Scientist: A tyrosine stands out in this site, on a helix beside a strand of the target, an HTH asnC-type domain-containing protein from Gammaproteobacteria.

The target sequence is MDAIDIRLLKLLQNNAEMTIQSLSKEVHLSTTPCWKRINQLKKLGYISKTVSLIDRKRIGLKVTTMVFVTVNTHDPEKLRLFARTIQELPEVIECFRMSGEIDYILKVVVNDIDSYDSFYKRLIEKVHFLKVTSHFAIEEIKSTTEIPLDHLEK

The starting minibinder is GPPKVFSVEFKEGDSYEDFSLLLKAINKPFEEFQAAGDVSDEAIQALAAEINKIHAENEARKAARQ

The predicted pose of the binder on its target:
């Protein structure tokens, strides 16, 4: 991966709808070699997929909850069941198993607090918790899909 | 500050009903906060008092159960 590839990654993660003509101008290539580089980045898995981002507020998903979970057992079978259960809940958009006193952190998106109540009822029907703390996000200061690439530069 | 009143804890031994009562108490104040970007100190203190009352009633019910 060279400086041109890194610049293509920076451009594409900011706007994947850029045309080959615009991309090639930005990296000072003709369109054919630019297109070949992008396809190689996809083939090698540096570009894993392309998706549209949906504005949660515009579609009514107004409540983001950070859920801190402690469980009473670390039995591998029960941990696998928990992970499978979480993967089946569409309201959970992120889940991390943590080092330290908190076992899991979930990021949950719902319309309102009544919807969160309904989600929580479904969750506790499937999993037993020692402690669950729900923190409702007040302000989303930053949320981005762009990742830093500076470590790839010399 | 205001963020503490919008946090709800469930511990082993709590019933879903107790958790749901806490969510119902914060529902409208949280929606108002989201819409206005602010909540008066009086409204926060009133909510905190209601939450404390719900916690006290929940603890009394837990003690009476067994």
């Amino acid at each position: 991966m060279d400086a041109i590839d890194i610049r293509l990654l920076k451009l594409l993660q900011n706007n994947a709808e850029m045309t080959i003509q615009s991309l090639s101008k930005e990296v000072h290539l003709s369109t054919t070699p630019c297109w070949k580089r992008i396809n190689q980045l996809k083939k090698l898995g540096y570009i894993s997929k392309t998706v549209s981002l949906i504005d949660r507020k515009r579609i009514g998903l107004k409540v983001t909850t950070m859920v801190f979970v402690t469980v009473n057992t670390h039995d591998p079978e029960k941990l696998r069941l928990f992970a499978r259960t979480i993967q089946e809940l569409p309201e959970v958009i992120e889940c991390f198993r943590m080092s330290g006193e908190i076992d899991y952190i979930l990021k949950v998106v719902v319309n309102d607090i009544d919807s969160y109540d309904s989600f929580y009822k479904r969750l506790i029907e499937k999993v037993h918790f020692l402690k669950v703390t729900s923190h409702f996000a007040i302000e989303e200061i930053k949320s981005t899909t762009e990742i830093p690439l500076d470590h790839l530069e010399k | 500050g205001p963020p503490k009143v919008f946090s709800v804890e469930f511990k082993e031994g709590d019933s879903y009903e107790d958790f749901s009562l806490l969510l119902k108490a914060i529902n409208k104040p949280f929606e108002e906060f989201q819409a206005a970007g602010d909540v008066s100190d009086e409204a926060i203190q009133a909510l905190a008092a209601e939450i404390n009352k719900i916690h006290a009633e929940n603890e009394a019910r837990k003690a009476a159960r067994q």

How do they meet?

Colleague: The binder's strand pairs with the target's, and its second helix lies against the target helix carrying that tyrosine, Y120. All structures here are computed models, so every binding outcome is a prediction rather than a measurement.

Scientist: What does the binder replacement pair F30H/Q34W do?

Colleague: Predicted affinity decreases sharply. In the starting helix, F30 rests against target V63, I113 and F136, while Q34 hydrogen-bonds to the target's K62 backbone. The variant has no reliable modelled placement, so polarity at 30 and bulk at 34 are only suspects.

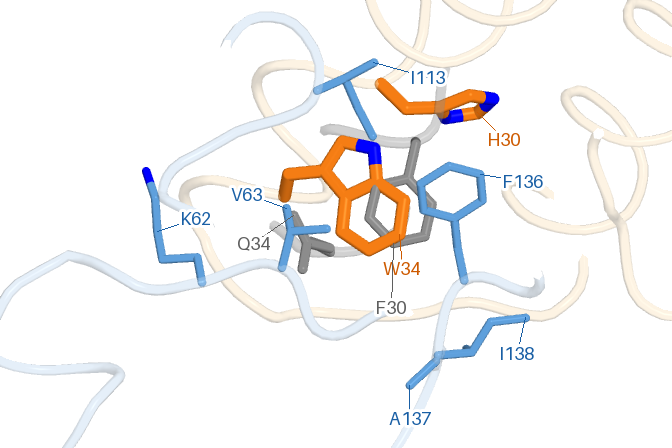
F30H/Q34W near target K62, V63, I113 and F136, with old side chains gray, new ones orange and target residues blue. Here and below, any dashes link polar atoms that lie close in one sampled model; some don't hold up in repeat predictions, and the text doesn't count them.

Scientist: And F6W/L23A?

Colleague: It ranks worse. W6 keeps the contact with target I138. On the second helix, L23 reaches target I113, Y116, D117 and F136, but alanine touches only D117, probably leaving a hydrophobic hollow unfilled.

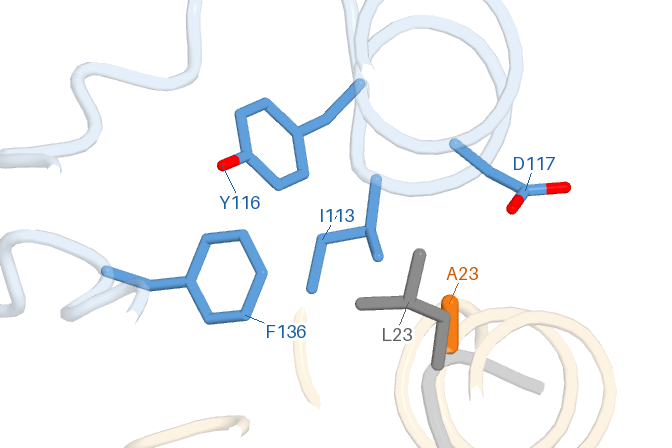
L23A beside target I113, Y116, D117 and F136.

Scientist: What about P3E/F10H?

Colleague: It is a predicted gain and becomes the working design. On the binder strand, H10 preserves phenylalanine's packing against target Y120 and backbone bond to V132, adding a hydrogen bond to Y120 and contact with F129. E3 newly touches target I138, so either replacement could be responsible.

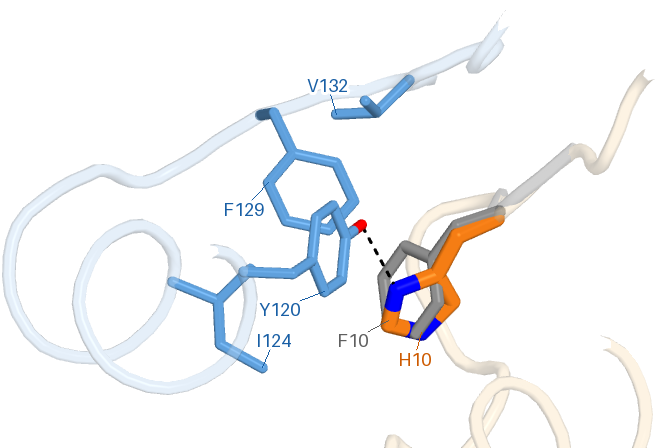
F10H beside target Y120, F129 and V132.

Scientist: Then H10F/E12A?

Colleague: That is expected to hurt. Restoring phenylalanine gives up the Y120 hydrogen bond and F129 contact on the target. In the binder's loop, A12 retains glutamate's contacts with target L130, although losing the charge could still matter.

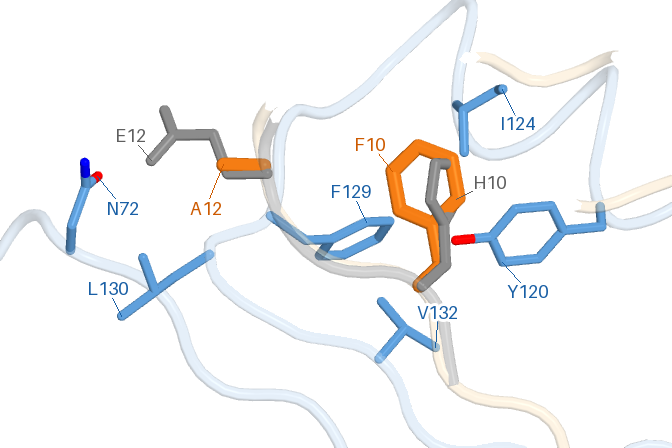
H10F/E12A near target Y120, F129, L130 and V132.

Scientist: How does F6I/L23K fare?

Colleague: The predicted loss is large. I6 touches target I138 and makes a backbone bond to F136. K23 forms a salt bridge with target D117 but loses leucine's F136 contact. Placing a charge among hydrophobic side chains plausibly costs more than the bridge repays.

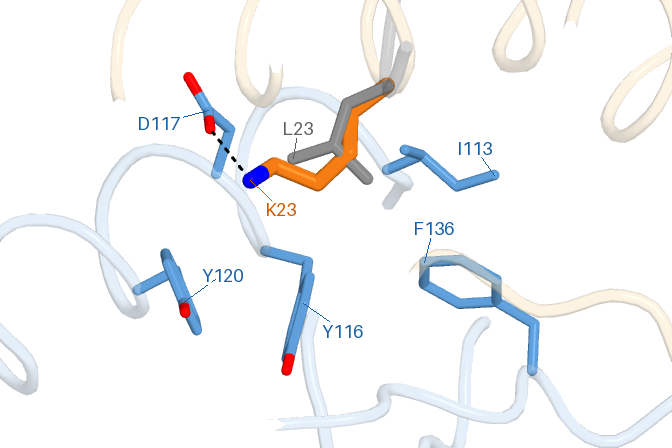
L23K among target I113, Y116, D117 and F136.

Scientist: What happens with H10A/I26M?

Colleague: Predicted affinity is about unchanged. A10 keeps only the backbone bond to target V132, and M26 touches target F136 but no longer I113. Histidine's side chain may be dispensable, or new contacts elsewhere, including a backbone bond from binder F6, may compensate.

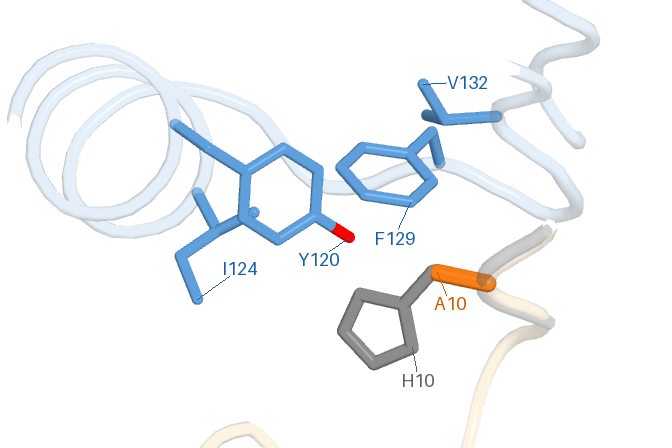
H10A beside target Y120, F129 and V132.

Scientist: And S7R/E9K, along the binder strand?

Colleague: It ranks about level. R7 trades serine's hydrogen bond to target H135 for packing against H135 and T133. K9 also touches T133 and puts its positive charge near target K131, so this stretch appears tolerant.

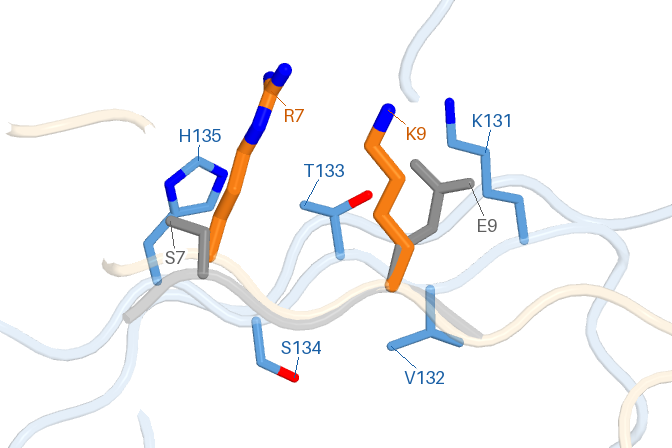
S7R/E9K along target K131, T133 and H135.

Scientist: What does E31D do alone?

Colleague: No real change is predicted. On the second helix, glutamate only grazes target D112, and the shorter aspartate only grazes K62. Neither acid engages much.

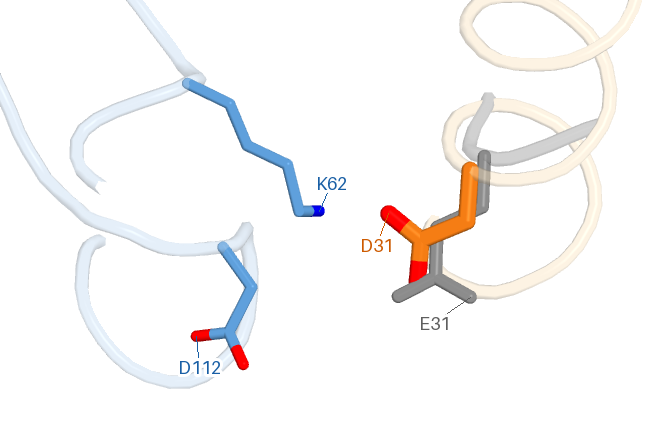
E31D near target K62 and D112.

Scientist: And E31M?

Colleague: Predicted affinity increases, and the working design takes on M31. Methionine settles against target K62, V63 and D112. Its flexible, uncharged chain probably suits the valine and lysine's hydrocarbon stem while removing an acid near D112. Binder K24 also gains a salt bridge with target D117.

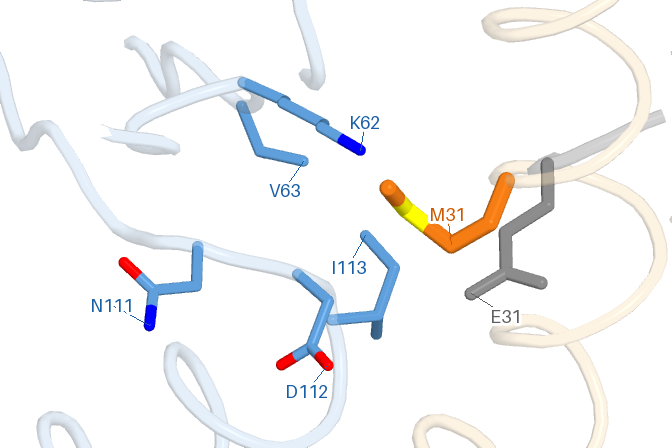
E31M beside target K62, V63 and D112.

Scientist: What about F6G/L23V?

Colleague: It is a predicted loss. G6 gives up target I138, while V23 keeps I113 and D117 but misses Y116 and F136. Valine may be too short, though glycine's lost packing could contribute too.

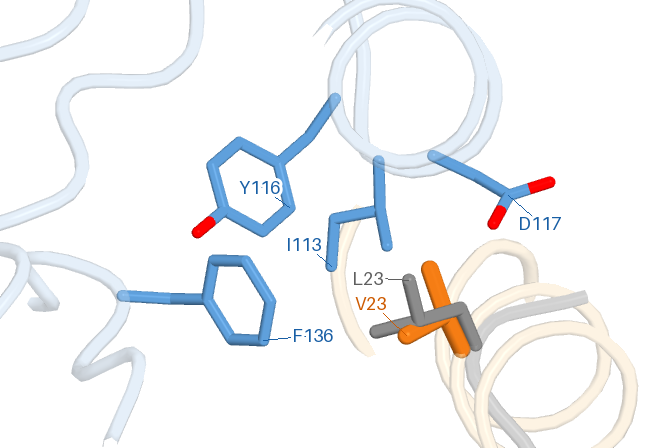
L23V beside target I113, Y116, D117 and F136.

Scientist: How about H10Y/H55F?

Colleague: The ranking hardly moves. Y10 still lies against target Y120 without histidine's hydrogen bond, again suggesting that bond is optional. Position 55, on the binder's third helix, has no lasting target contact either way.

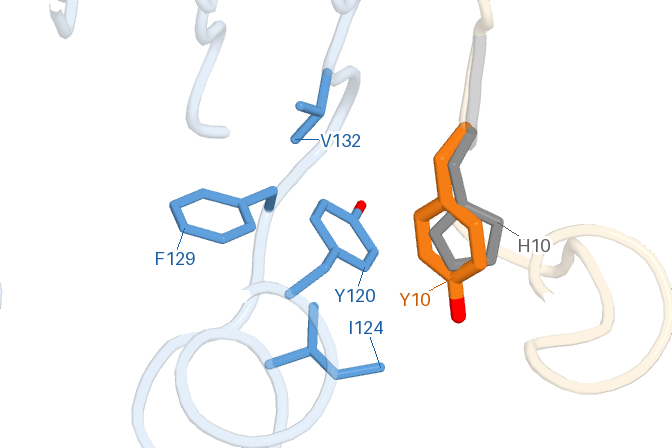
H10Y near target Y120 and V132.

Scientist: And F6I/L23H?

Colleague: Predicted affinity decreases. I6 contacts target F136 and I138. H23 hydrogen-bonds to target D117 but, like lysine, loses leucine's contact with F136. A polar bond seems a poor substitute for hydrophobic fit, although I6 clouds the comparison.

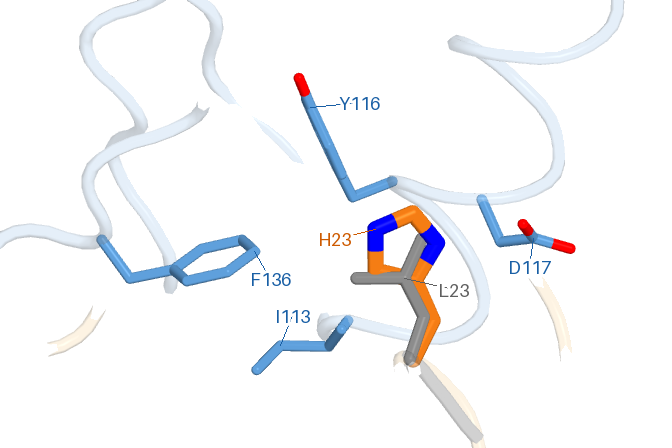
L23H among target I113, Y116, D117 and F136.

Scientist: What comes of F6M/E9S?

Colleague: It is predicted to be neutral. M6 exchanges packing on target I138 for a backbone bond to F136, and S9 exchanges a salt bridge with target K131 for a hydrogen bond to T133. This tolerance at 6 hints that position 23 drove the earlier paired losses.

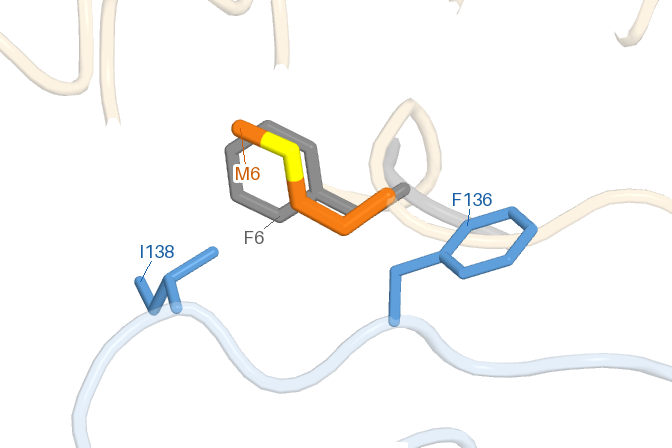
F6M beside target F136 and I138.

Scientist: Then F19V/I44L?

Colleague: It ranks about the same. On the second helix, V19 only brushes the target's Y120, which phenylalanine leaned on. On the third, L44 loses isoleucine's contact with target I138. Binder E3 picks up I138 and H10 regains target F129, perhaps offsetting this.

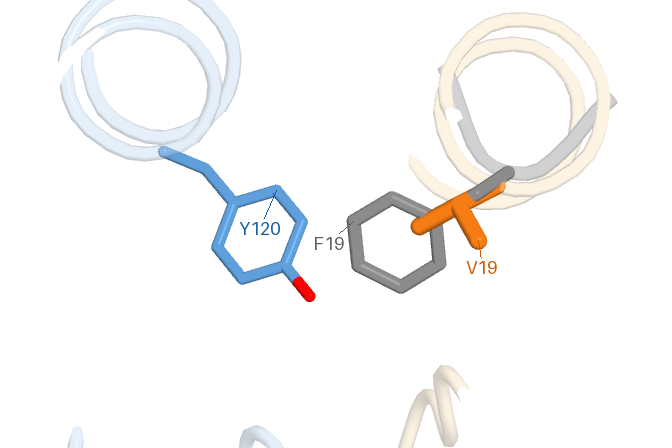
F19V beside target Y120.

Scientist: What about H10Q/M31A?

Colleague: It ranks worse. Q10 keeps the hydrogen bond and packing with target Y120, whereas A31 loses methionine's contacts with K62, V63 and D112. Given methionine's predicted benefit alone, its removal is the likelier cause.

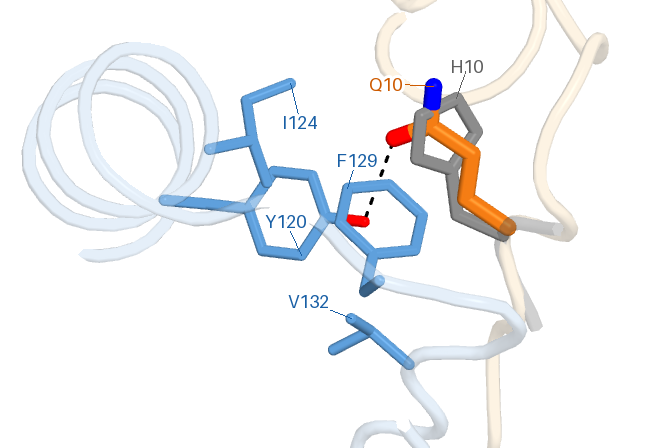
H10Q beside target Y120, F129 and V132.

Scientist: And V5A/F19L?

Colleague: That is expected to help, and both replacements join the working design. Neither residue at 5 steadily touches the target, and L19 meets target Y120 as phenylalanine did. Binder H10 regains target F129, and N27 adds a bond to D114's backbone. Leucine may let its neighbours settle better, but the contacts don't clearly explain the gain.

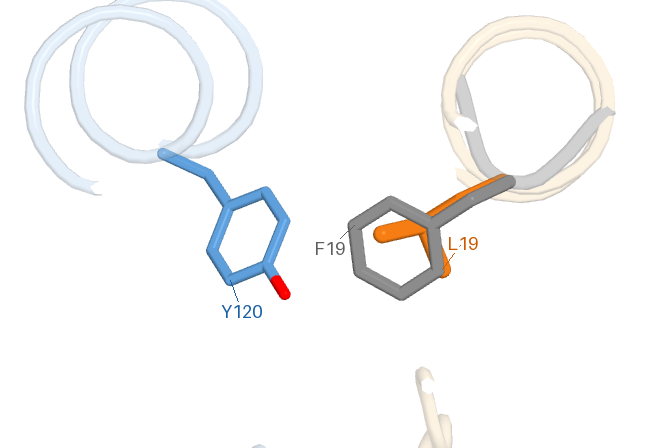
F19L beside target Y120.

Scientist: What does V39Y do?

Colleague: Predicted affinity holds steady. From a binder loop, tyrosine adds target I138 to valine's contact with E139, while binder Q34 switches its hydrogen bond from the target's K62 backbone to I138's. The extra contact brings no evident benefit.

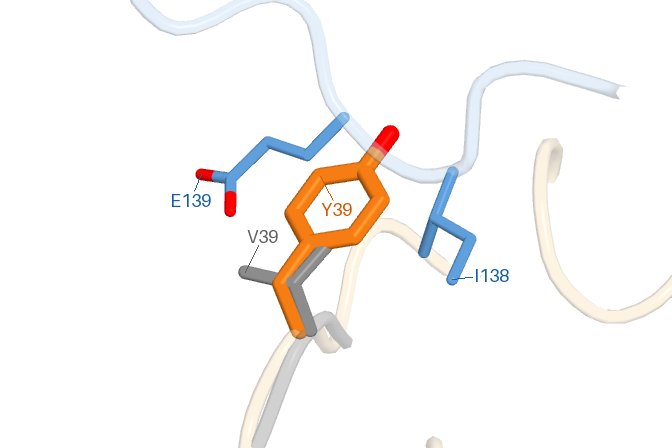
V39Y near target I138 and E139.

Scientist: Which design comes out best overall?

Colleague: The one carrying P3E/V5A/F10H/F19L/E31M, which ranks far better than the start and has a confidently modelled interface.

Its sequence is GPEKAFSVEHKEGDSYEDLSLLLKAINKPFMEFQAAGDVSDEAIQALAAEINKIHAENEARKAARQ

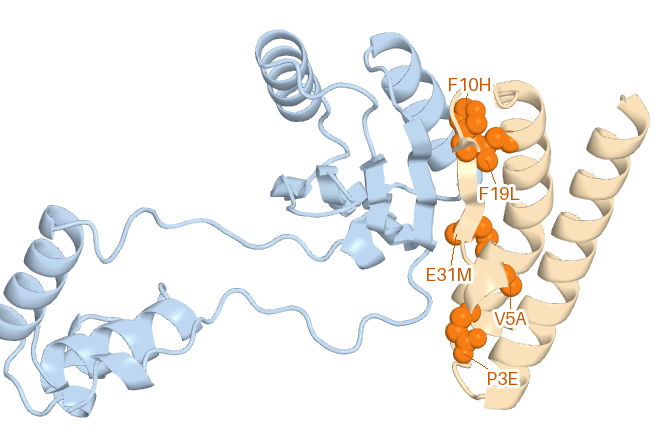
The final complex, with the target pale blue, the binder pale orange and side chains that differ from the start as orange spheres.

Scientist: So what does this target want from a binder?

Colleague: The predictions favor a strand paired with the target's backbone from L130 to F136, beside a helix offering well-fitted hydrophobic side chains. On that helix, they favor L23 and F30 against target I113 and F136, and methionine at 31 against K62, V63 and D112, the only gain traced to a single replacement.

Beside target Y120, the best design has binder L19 and H10, though alanine and tyrosine at 10 also appear in neutral variants. Binder Y16, S20, K24 and N27 supply polar partners for target D117 and D114, but are never varied. Positions 7, 9 and 39 look permissive.

The predictions argue against small, polar or charged residues at 23, acids or alanine at 31, and the F30H/Q34W combination. An added salt bridge or hydrogen bond is not expected to make up for lost hydrophobic packing at 23.